A tyrosine on a beta strand, next in sequence to an aspartate, was the most distinctive residue of this site. It belonged to a carbohydrate-binding module family 96 domain-containing protein from Linderina pennispora.

The target sequence, possibly a single domain of that protein, was: MQFFATTVAFLAAAMTTSAAPAFGSSFTISASKDATIGMSQNSYYTAQGTAKTLDASNKPDNVSEILIGFSLPDQAVQNSNYITKCTLDLPFFQTPGHGLTKIMAIRAEGSWDEARVSGANKPAKVGDYSEYTIDSNEDFRLDVTAMCKEAGSQGGELSFYIASPDVPYAATSREGGRPAALDFEVYFPGN

The starting design, a helical minibinder of 64 residues, was: SLIKEFLKALYKKTGNDYEKNKKALKIIDKLLKKFPDSSEIKFFYIEFLDRFPDALAALEKEEK

Predicted complex (target, then binder):
Amino acid sequence: MQFFATTVAFLAAAMTTSAAPAFGSSFTISASKDATIGMSQNSYYTAQGTAKTLDASNKPDNVSEILIGFSLPDQAVQNSNYITKCTLDLPFFQTPGHGLTKIMAIRAEGSWDEARVSGANKPAKVGDYSEYTIDSNEDFRLDVTAMCKEAGSQGGELSFYIASPDVPYAATSREGGRPAALDFEVYFPGN
Amino acid sequence: SLIKEFLKALYKKTGNDYEKNKKALKIIDKLLKKFPDSSEIKFFYIEFLDRFPDALAALEKEEK
């Protein structure tokens, strides 16, 4: 029976984070799951979460969005008020050269199974969408600070739908070796 | 934009009601024909289709 060791680990972790002087920190987490969600007749029931590519498209015969999931670490959940910046780092467009384009992101409920998710069982969208203008030839990074702070205060699951209404966005998935990432900056004011 | 706020309100108002979403798709389709380059209208077209995949097929039949 090892309950005392576990209890000490909990208390020690909680206590050590609160006694520091003012200090800033940065950390990165990788997506734990990603999938293409097809919304066309031929793709709606198809699970695509194990594919090596992702696709967000508005073509009439291939309407799709990308779904990306993160499990936030305890330090982000417990310290959500101290998050000063949170950046979603997305895989680059496989076919760049479109110049400026609009990208839409919206939170999703975090309870979905990568291997089974499809249009038929996709998670519900949460809140309003955010609109970004990005250059498809540059780094694909979105400022999602508000979404990260909200997710941290609400239990630490953070998933995103990504839509590309003007141009197709095809990318390497985490199964293809390029997971999306979240880059956090936090500032602890200290005691 | 005014169109963006209209589409956001329409999306919230229709919820999961199939008949309301079907009517909304007809409105969005007309807007898209008038403004084929609008990213906002294209996005909301995706969002309404996301709710009811069979609605696209129904709209195509009604267009004929």

Nothing was measured in a laboratory, so every structure and outcome here was a computed prediction. Each candidate was built on, and compared with, the best design so far, called the template.

The first candidate changed the binder's lysine 8 to asparagine, lysine 42 to methionine and phenylalanine 43 to tyrosine, and it ranked lower. Helices 1 and 3 each lost a positive charge. Neither this candidate nor the starting design could be placed reliably on the target, so contacts offered no explanation.

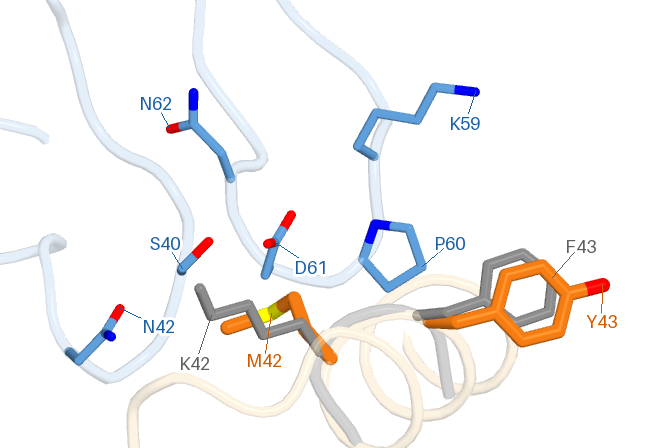
Lysine 42 to methionine and phenylalanine 43 to tyrosine, with the old binder overlaid on the new pose, old side chains in gray, new ones in orange, and target residues including Lys59, Pro60 and Asp61 in blue. Here and below, any dashes link polar atoms that lie close in one sampled model; the text follows the consensus of the predictions, so the two can differ.

Changing isoleucine 28 to valine, in helix 2, underperformed in silico. Valine is smaller by one carbon and may have loosened the binder's own packing, but the binding position was still uncertain.

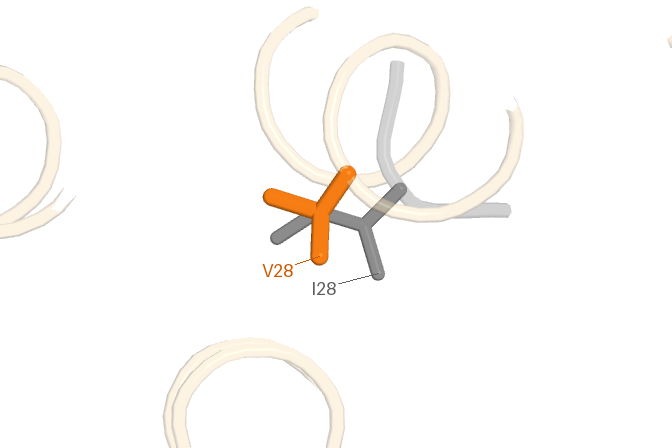
Isoleucine 28 to valine, with no target residue near enough to draw.

Phenylalanine 43 to lysine, in helix 3, was predicted to impair binding. An aromatic ring gave way to a flexible, charged chain, again without a dependable pose to interpret.

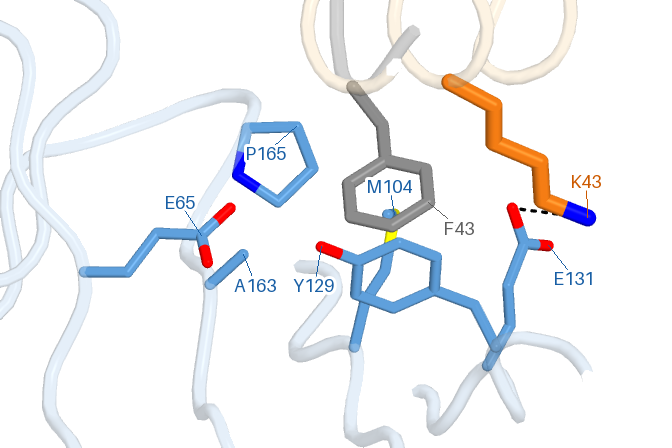
Phenylalanine 43 to lysine, beside target Met104, Tyr129, Ala163 and Pro165.

With lysine 12 to tyrosine, the design ranked lower. Trading a charge for a ring on helix 1 left the binder's placement unresolved.

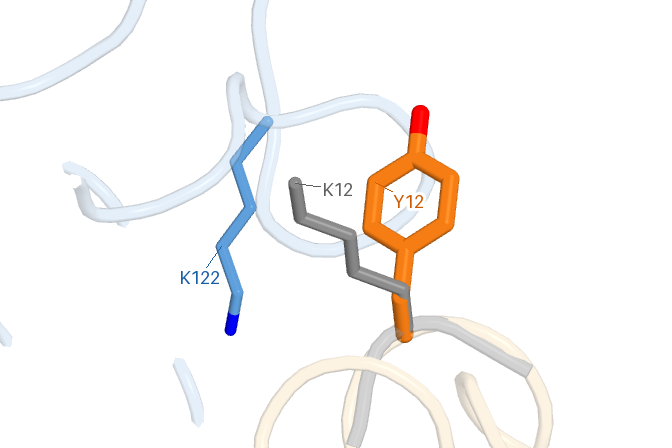
Lysine 12 to tyrosine near target Lys122, with the old binder overlaid on the new pose.

The replacement of serine 39 to aspartate underperformed as well. It added a negative charge early in helix 3 without producing a credible interface, and the starting design remained the template.

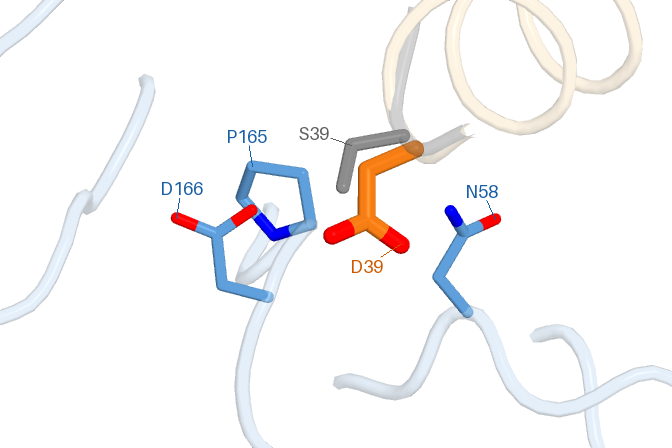
Serine 39 to aspartate near target Asn58, Pro165 and Asp166, with the old binder overlaid on the new pose.

Aspartate 50 to serine, further along helix 3, was predicted to improve binding greatly. The binder now took up a well-defined position, with Ser50 resting against target Met39 and making a backbone hydrogen bond to target Lys122. The target's Glu65 lay nearby, so the aspartate had plausibly been repelled, whereas a small neutral side chain could fit between that acid and the nonpolar methionine. This candidate became the template.

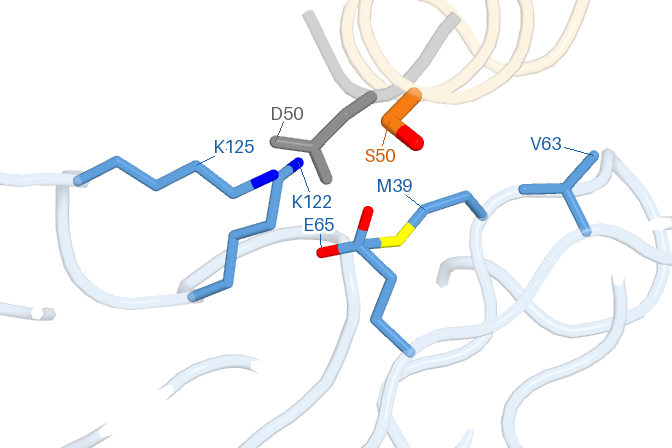
Aspartate 50 to serine, among target Met39, Glu65, Lys122 and Lys125.

The next candidate combined phenylalanine 44 to valine, tyrosine 45 to proline and leucine 49 to tyrosine, and it ranked far lower. In the template, Phe44 had met target Tyr129, the binder's Tyr45 had met target Pro60, and Leu49 had covered target Pro60 and Val63. Afterward no reliable pose remained. Proline tends to break helices and was a natural suspect, but its effect was not isolated.

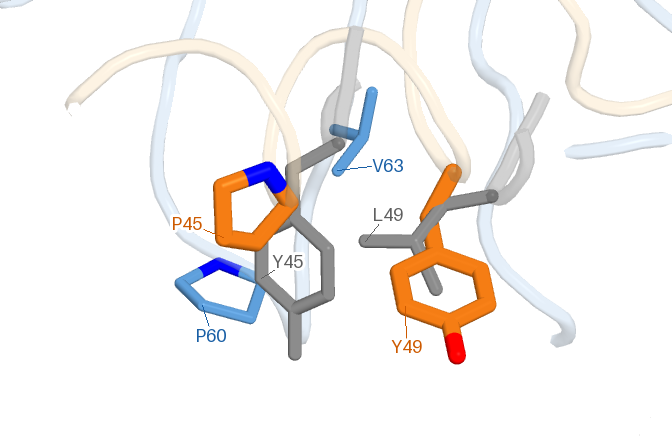
Leucine 49 to tyrosine and tyrosine 45 to proline near target Pro60 and Val63, with the candidate overlaid on the earlier pose.

Together, lysine 8 to arginine, phenylalanine 43 to isoleucine and leucine 56 to lysine were predicted to be severely damaging. Lys8 had formed a salt bridge with target Asp128, and Leu56 had only grazed target Pro60 and Asp61. Phe43 had occupied a largely hydrophobic patch made of target Met104, Tyr129, Ala163 and Pro165. The defined pose vanished, perhaps because isoleucine could not stand in for that flat ring, although any of the replacements could have contributed.

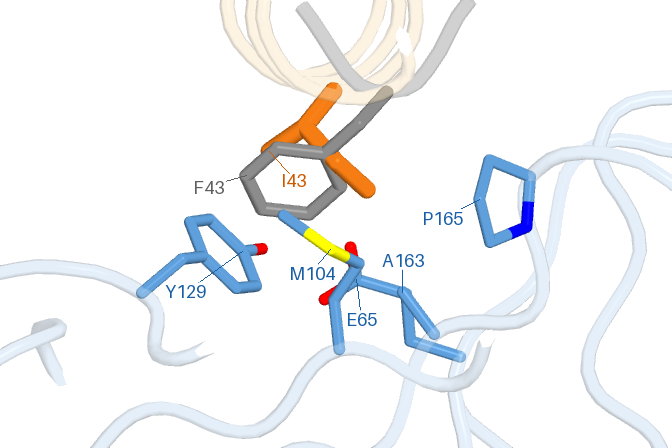
Phenylalanine 43 to isoleucine, facing target Met104, Tyr129, Ala163 and Pro165.

Serine 50 to glutamate underperformed the template in silico. The longer side chain kept the contact with target Met39, leaned on target Lys122 and formed a salt bridge with target Lys125. However, it also brought a negative charge close to target Glu65, and the binder's Leu49 lost touch with target Val63. Both acids had now fared worse than serine here, which suggested that repulsion from Glu65 could outweigh a new salt bridge.

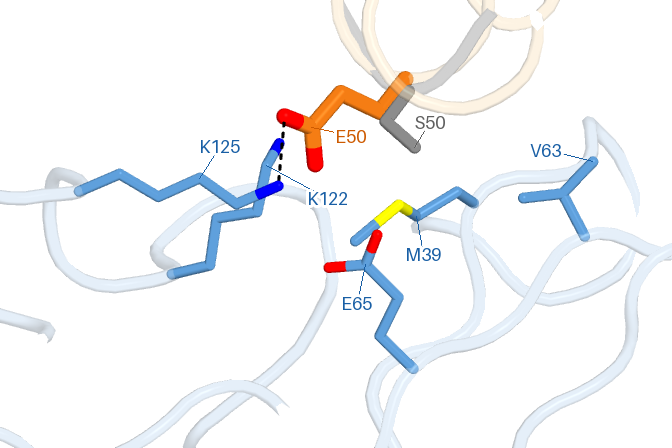
Serine 50 to glutamate, among target Met39, Glu65, Lys122 and Lys125.

Shortening glutamate 47 to aspartate, in helix 3, was predicted to impair binding. Either acid paired with target Lys125 while sitting close to the like charge of target Glu65. Elsewhere, the binder's Phe43 lost its contact with target Pro165, though its Glu40 also escaped an unfavorable approach to target Glu131. The shorter chain may have needed a shift of the helix to reach the lysine.

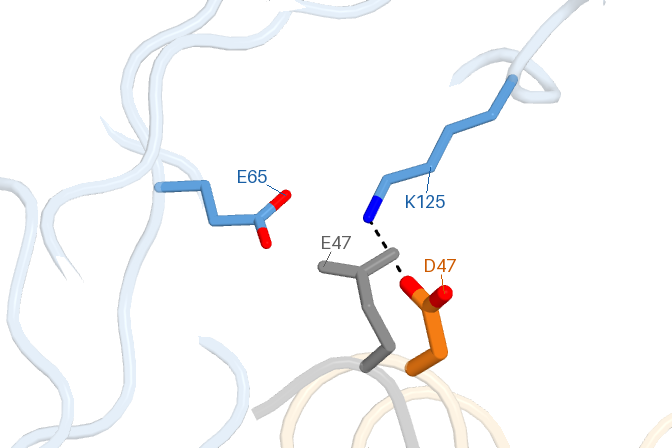
Glutamate 47 to aspartate, with target Glu65 and Lys125.

Lysine 8 to histidine was predicted to be tolerated, ranking about level with the template. The salt bridge from helix 1 to target Asp128 gave way to ring contact with target Tyr129, apparently an even trade. The template kept its lysine.

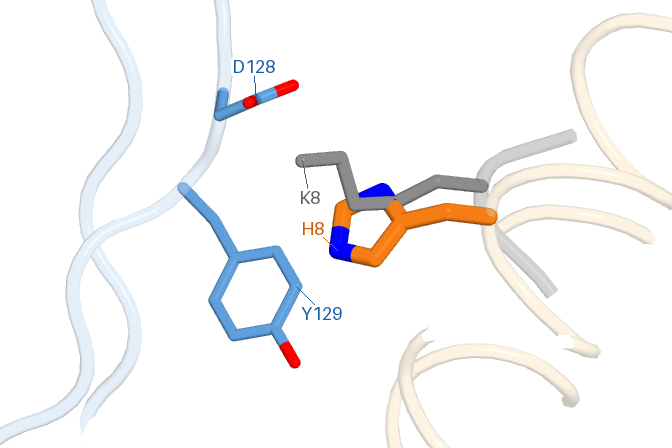
Lysine 8 to histidine, with target Asp128 and Tyr129.

Phenylalanine 43 to tyrosine, this time alone, outperformed the template in silico. The ring stayed on target Met104, Tyr129, Ala163 and Pro165, while the binder's Lys4 gained a salt bridge to target Asp128. No hydrogen bond appeared for the added hydroxyl, so the local contacts did not explain the gain. The replacement was carried forward, a reminder that its earlier appearance in a lower-ranked group had said little about its own worth.

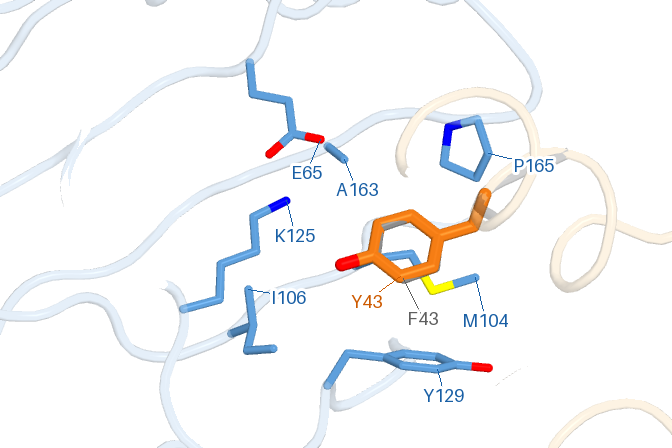
Phenylalanine 43 to tyrosine, surrounded by target Glu65, Met104, Tyr129, Ala163 and Pro165.

Proline 53 to lysine ranked higher. The proline had touched target Gln41 and Tyr44, with a hydrogen bond between its backbone and that of Gln41. The lysine lay against target Met39 and Tyr44 instead. Nearby, the binder's Asp54 gained a hydrogen bond to that tyrosine and a salt bridge to target Lys122, and its Ala57 settled against the same ring. The Lys4 salt bridge was lost, as were the contacts of binder Ile46 with target Val63 and binder Leu56 with target Pro60. Removing proline may have let this end of helix 3 fit the target's loops better, and the lysine joined the template.

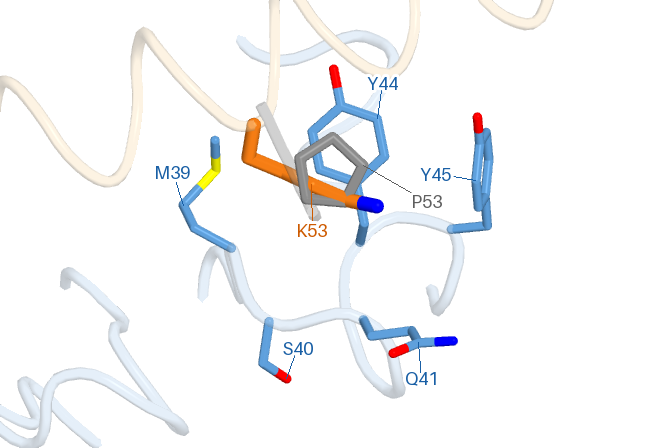
Proline 53 to lysine, beside target Met39, Gln41 and Tyr44.

A candidate carrying lysine 42 to arginine, tyrosine 43 to phenylalanine and alanine 57 to valine underperformed in silico. Arg42 kept the lysine's contact with target Pro165 and its salt bridge to target Asp166, and added a hydrogen bond to the Pro165 backbone. The other two positions kept their partners, so the contacts gave no clear cause. Reverting position 43 fitted the earlier preference for tyrosine, but could not be blamed alone.

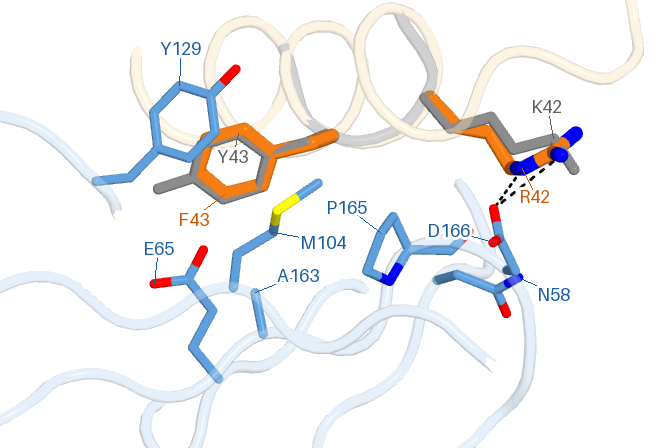
Tyrosine 43 to phenylalanine and lysine 42 to arginine, with target Met104, Tyr129, Pro165 and Asp166.

The combination of lysine 4 to arginine, tyrosine 45 to lysine and glutamate 47 to glutamine was predicted to be advantageous. On helix 1, Lys4 had simply rested on target Tyr129. Arginine, which can donate hydrogen bonds in several directions, kept that contact, bonded to the Tyr129 backbone and formed a salt bridge with target Asp128. Lys45 only brushed target Pro60, where the tyrosine had sat more fully.

Gln47 exchanged a salt bridge with target Lys125 for hydrogen bonds to both Lys125 and target Glu65, and the binder's Ile46 gained contact with target Val63 and Glu65. A neutral amide can both donate and accept, which plausibly suited this pair of opposite charges. The credit could not be divided, and all three replacements entered the template.

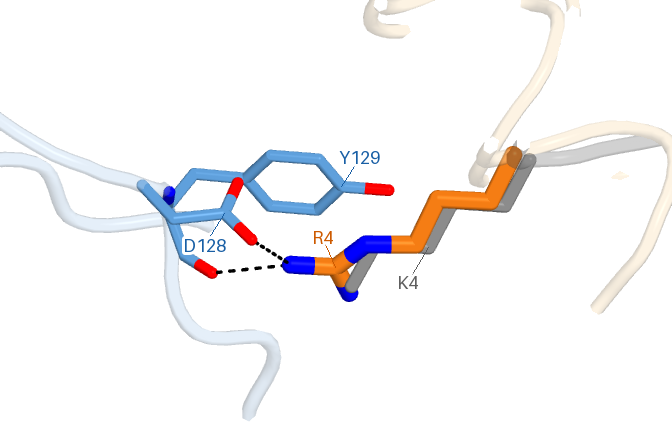
Lysine 4 to arginine, with target Asp128 and Tyr129.

Changing the binder's phenylalanine 44 to tyrosine left the ranking essentially unchanged. Either ring lay against target Tyr129, and a new hydrogen bond from the binder's Arg4 to that residue brought no evident benefit. Phenylalanine stayed in the template.

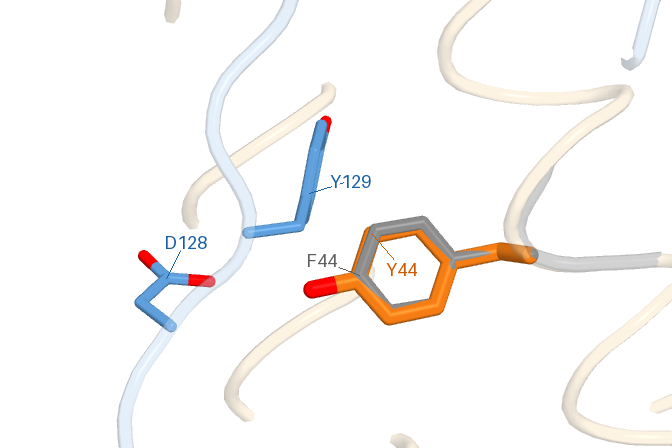
Phenylalanine 44 to tyrosine, with target Asp128 and Tyr129.

Phenylalanine 44 to valine, on its own, was predicted to impair binding. Valine made no lasting contact with target Tyr129, and packing was also lost between binder Lys42 and target Asp166, and between binder Leu49 and target Pro60. Since tyrosine had been tolerated, this position seemed to need the reach of a large side chain such as a ring.

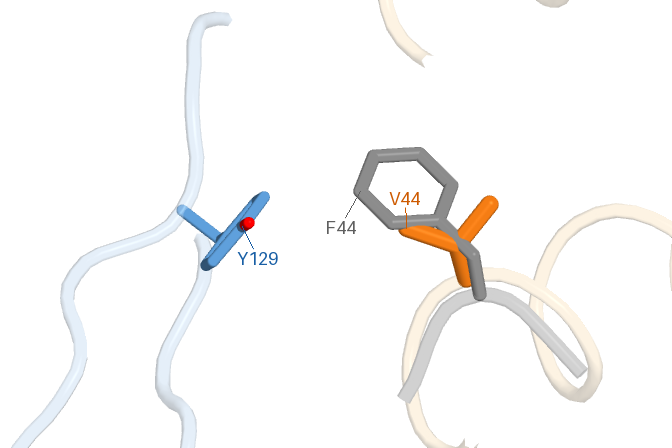
Phenylalanine 44 to valine, opposite target Tyr129.

The best design overall therefore carried Arg4, Tyr43, Lys45, Gln47, Ser50 and Lys53. It ranked far higher than the start and had a confidently predicted interface.

Its sequence was: SLIREFLKALYKKTGNDYEKNKKALKIIDKLLKKFPDSSEIKYFKIQFLSRFKDALAALEKEEK

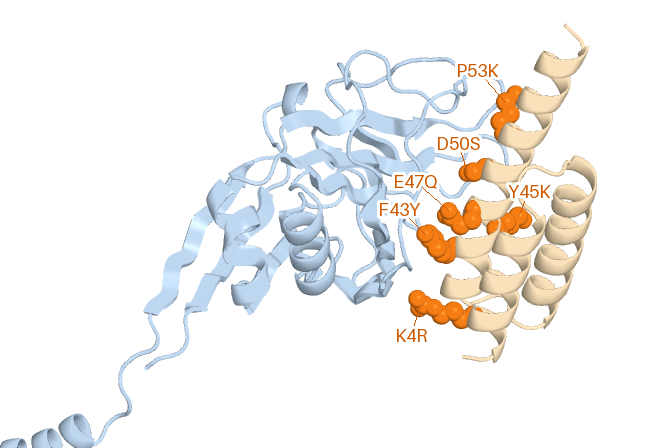
The whole final complex, with the target in pale blue, the binder in pale orange and side chains that differ from the start as orange spheres.

What the predictions favored was an interface carried mainly by helix 3. It had aromatic rings at binder positions 43 and 44, preferably tyrosine at 43 on the patch of target Met104, Tyr129, Ala163 and Pro165, and either phenylalanine or tyrosine at 44 against Tyr129. The binder's nonpolar Ile46 and Leu49 covered target Val63 and its neighbors, while Lys53, Asp54 and Ala57 gathered around target Tyr44. Basic side chains at binder positions 4 and 8 met target Asp128, and another at 42 met target Asp166.

Near target Glu65, the predictions favored neutral polar side chains, most clearly serine at 50 and more tentatively glutamine at 47. The things to avoid were an acid at 50, aspartate at 47, proline at 53 and probably elsewhere in helix 3, and the loss of either ring facing target Tyr129.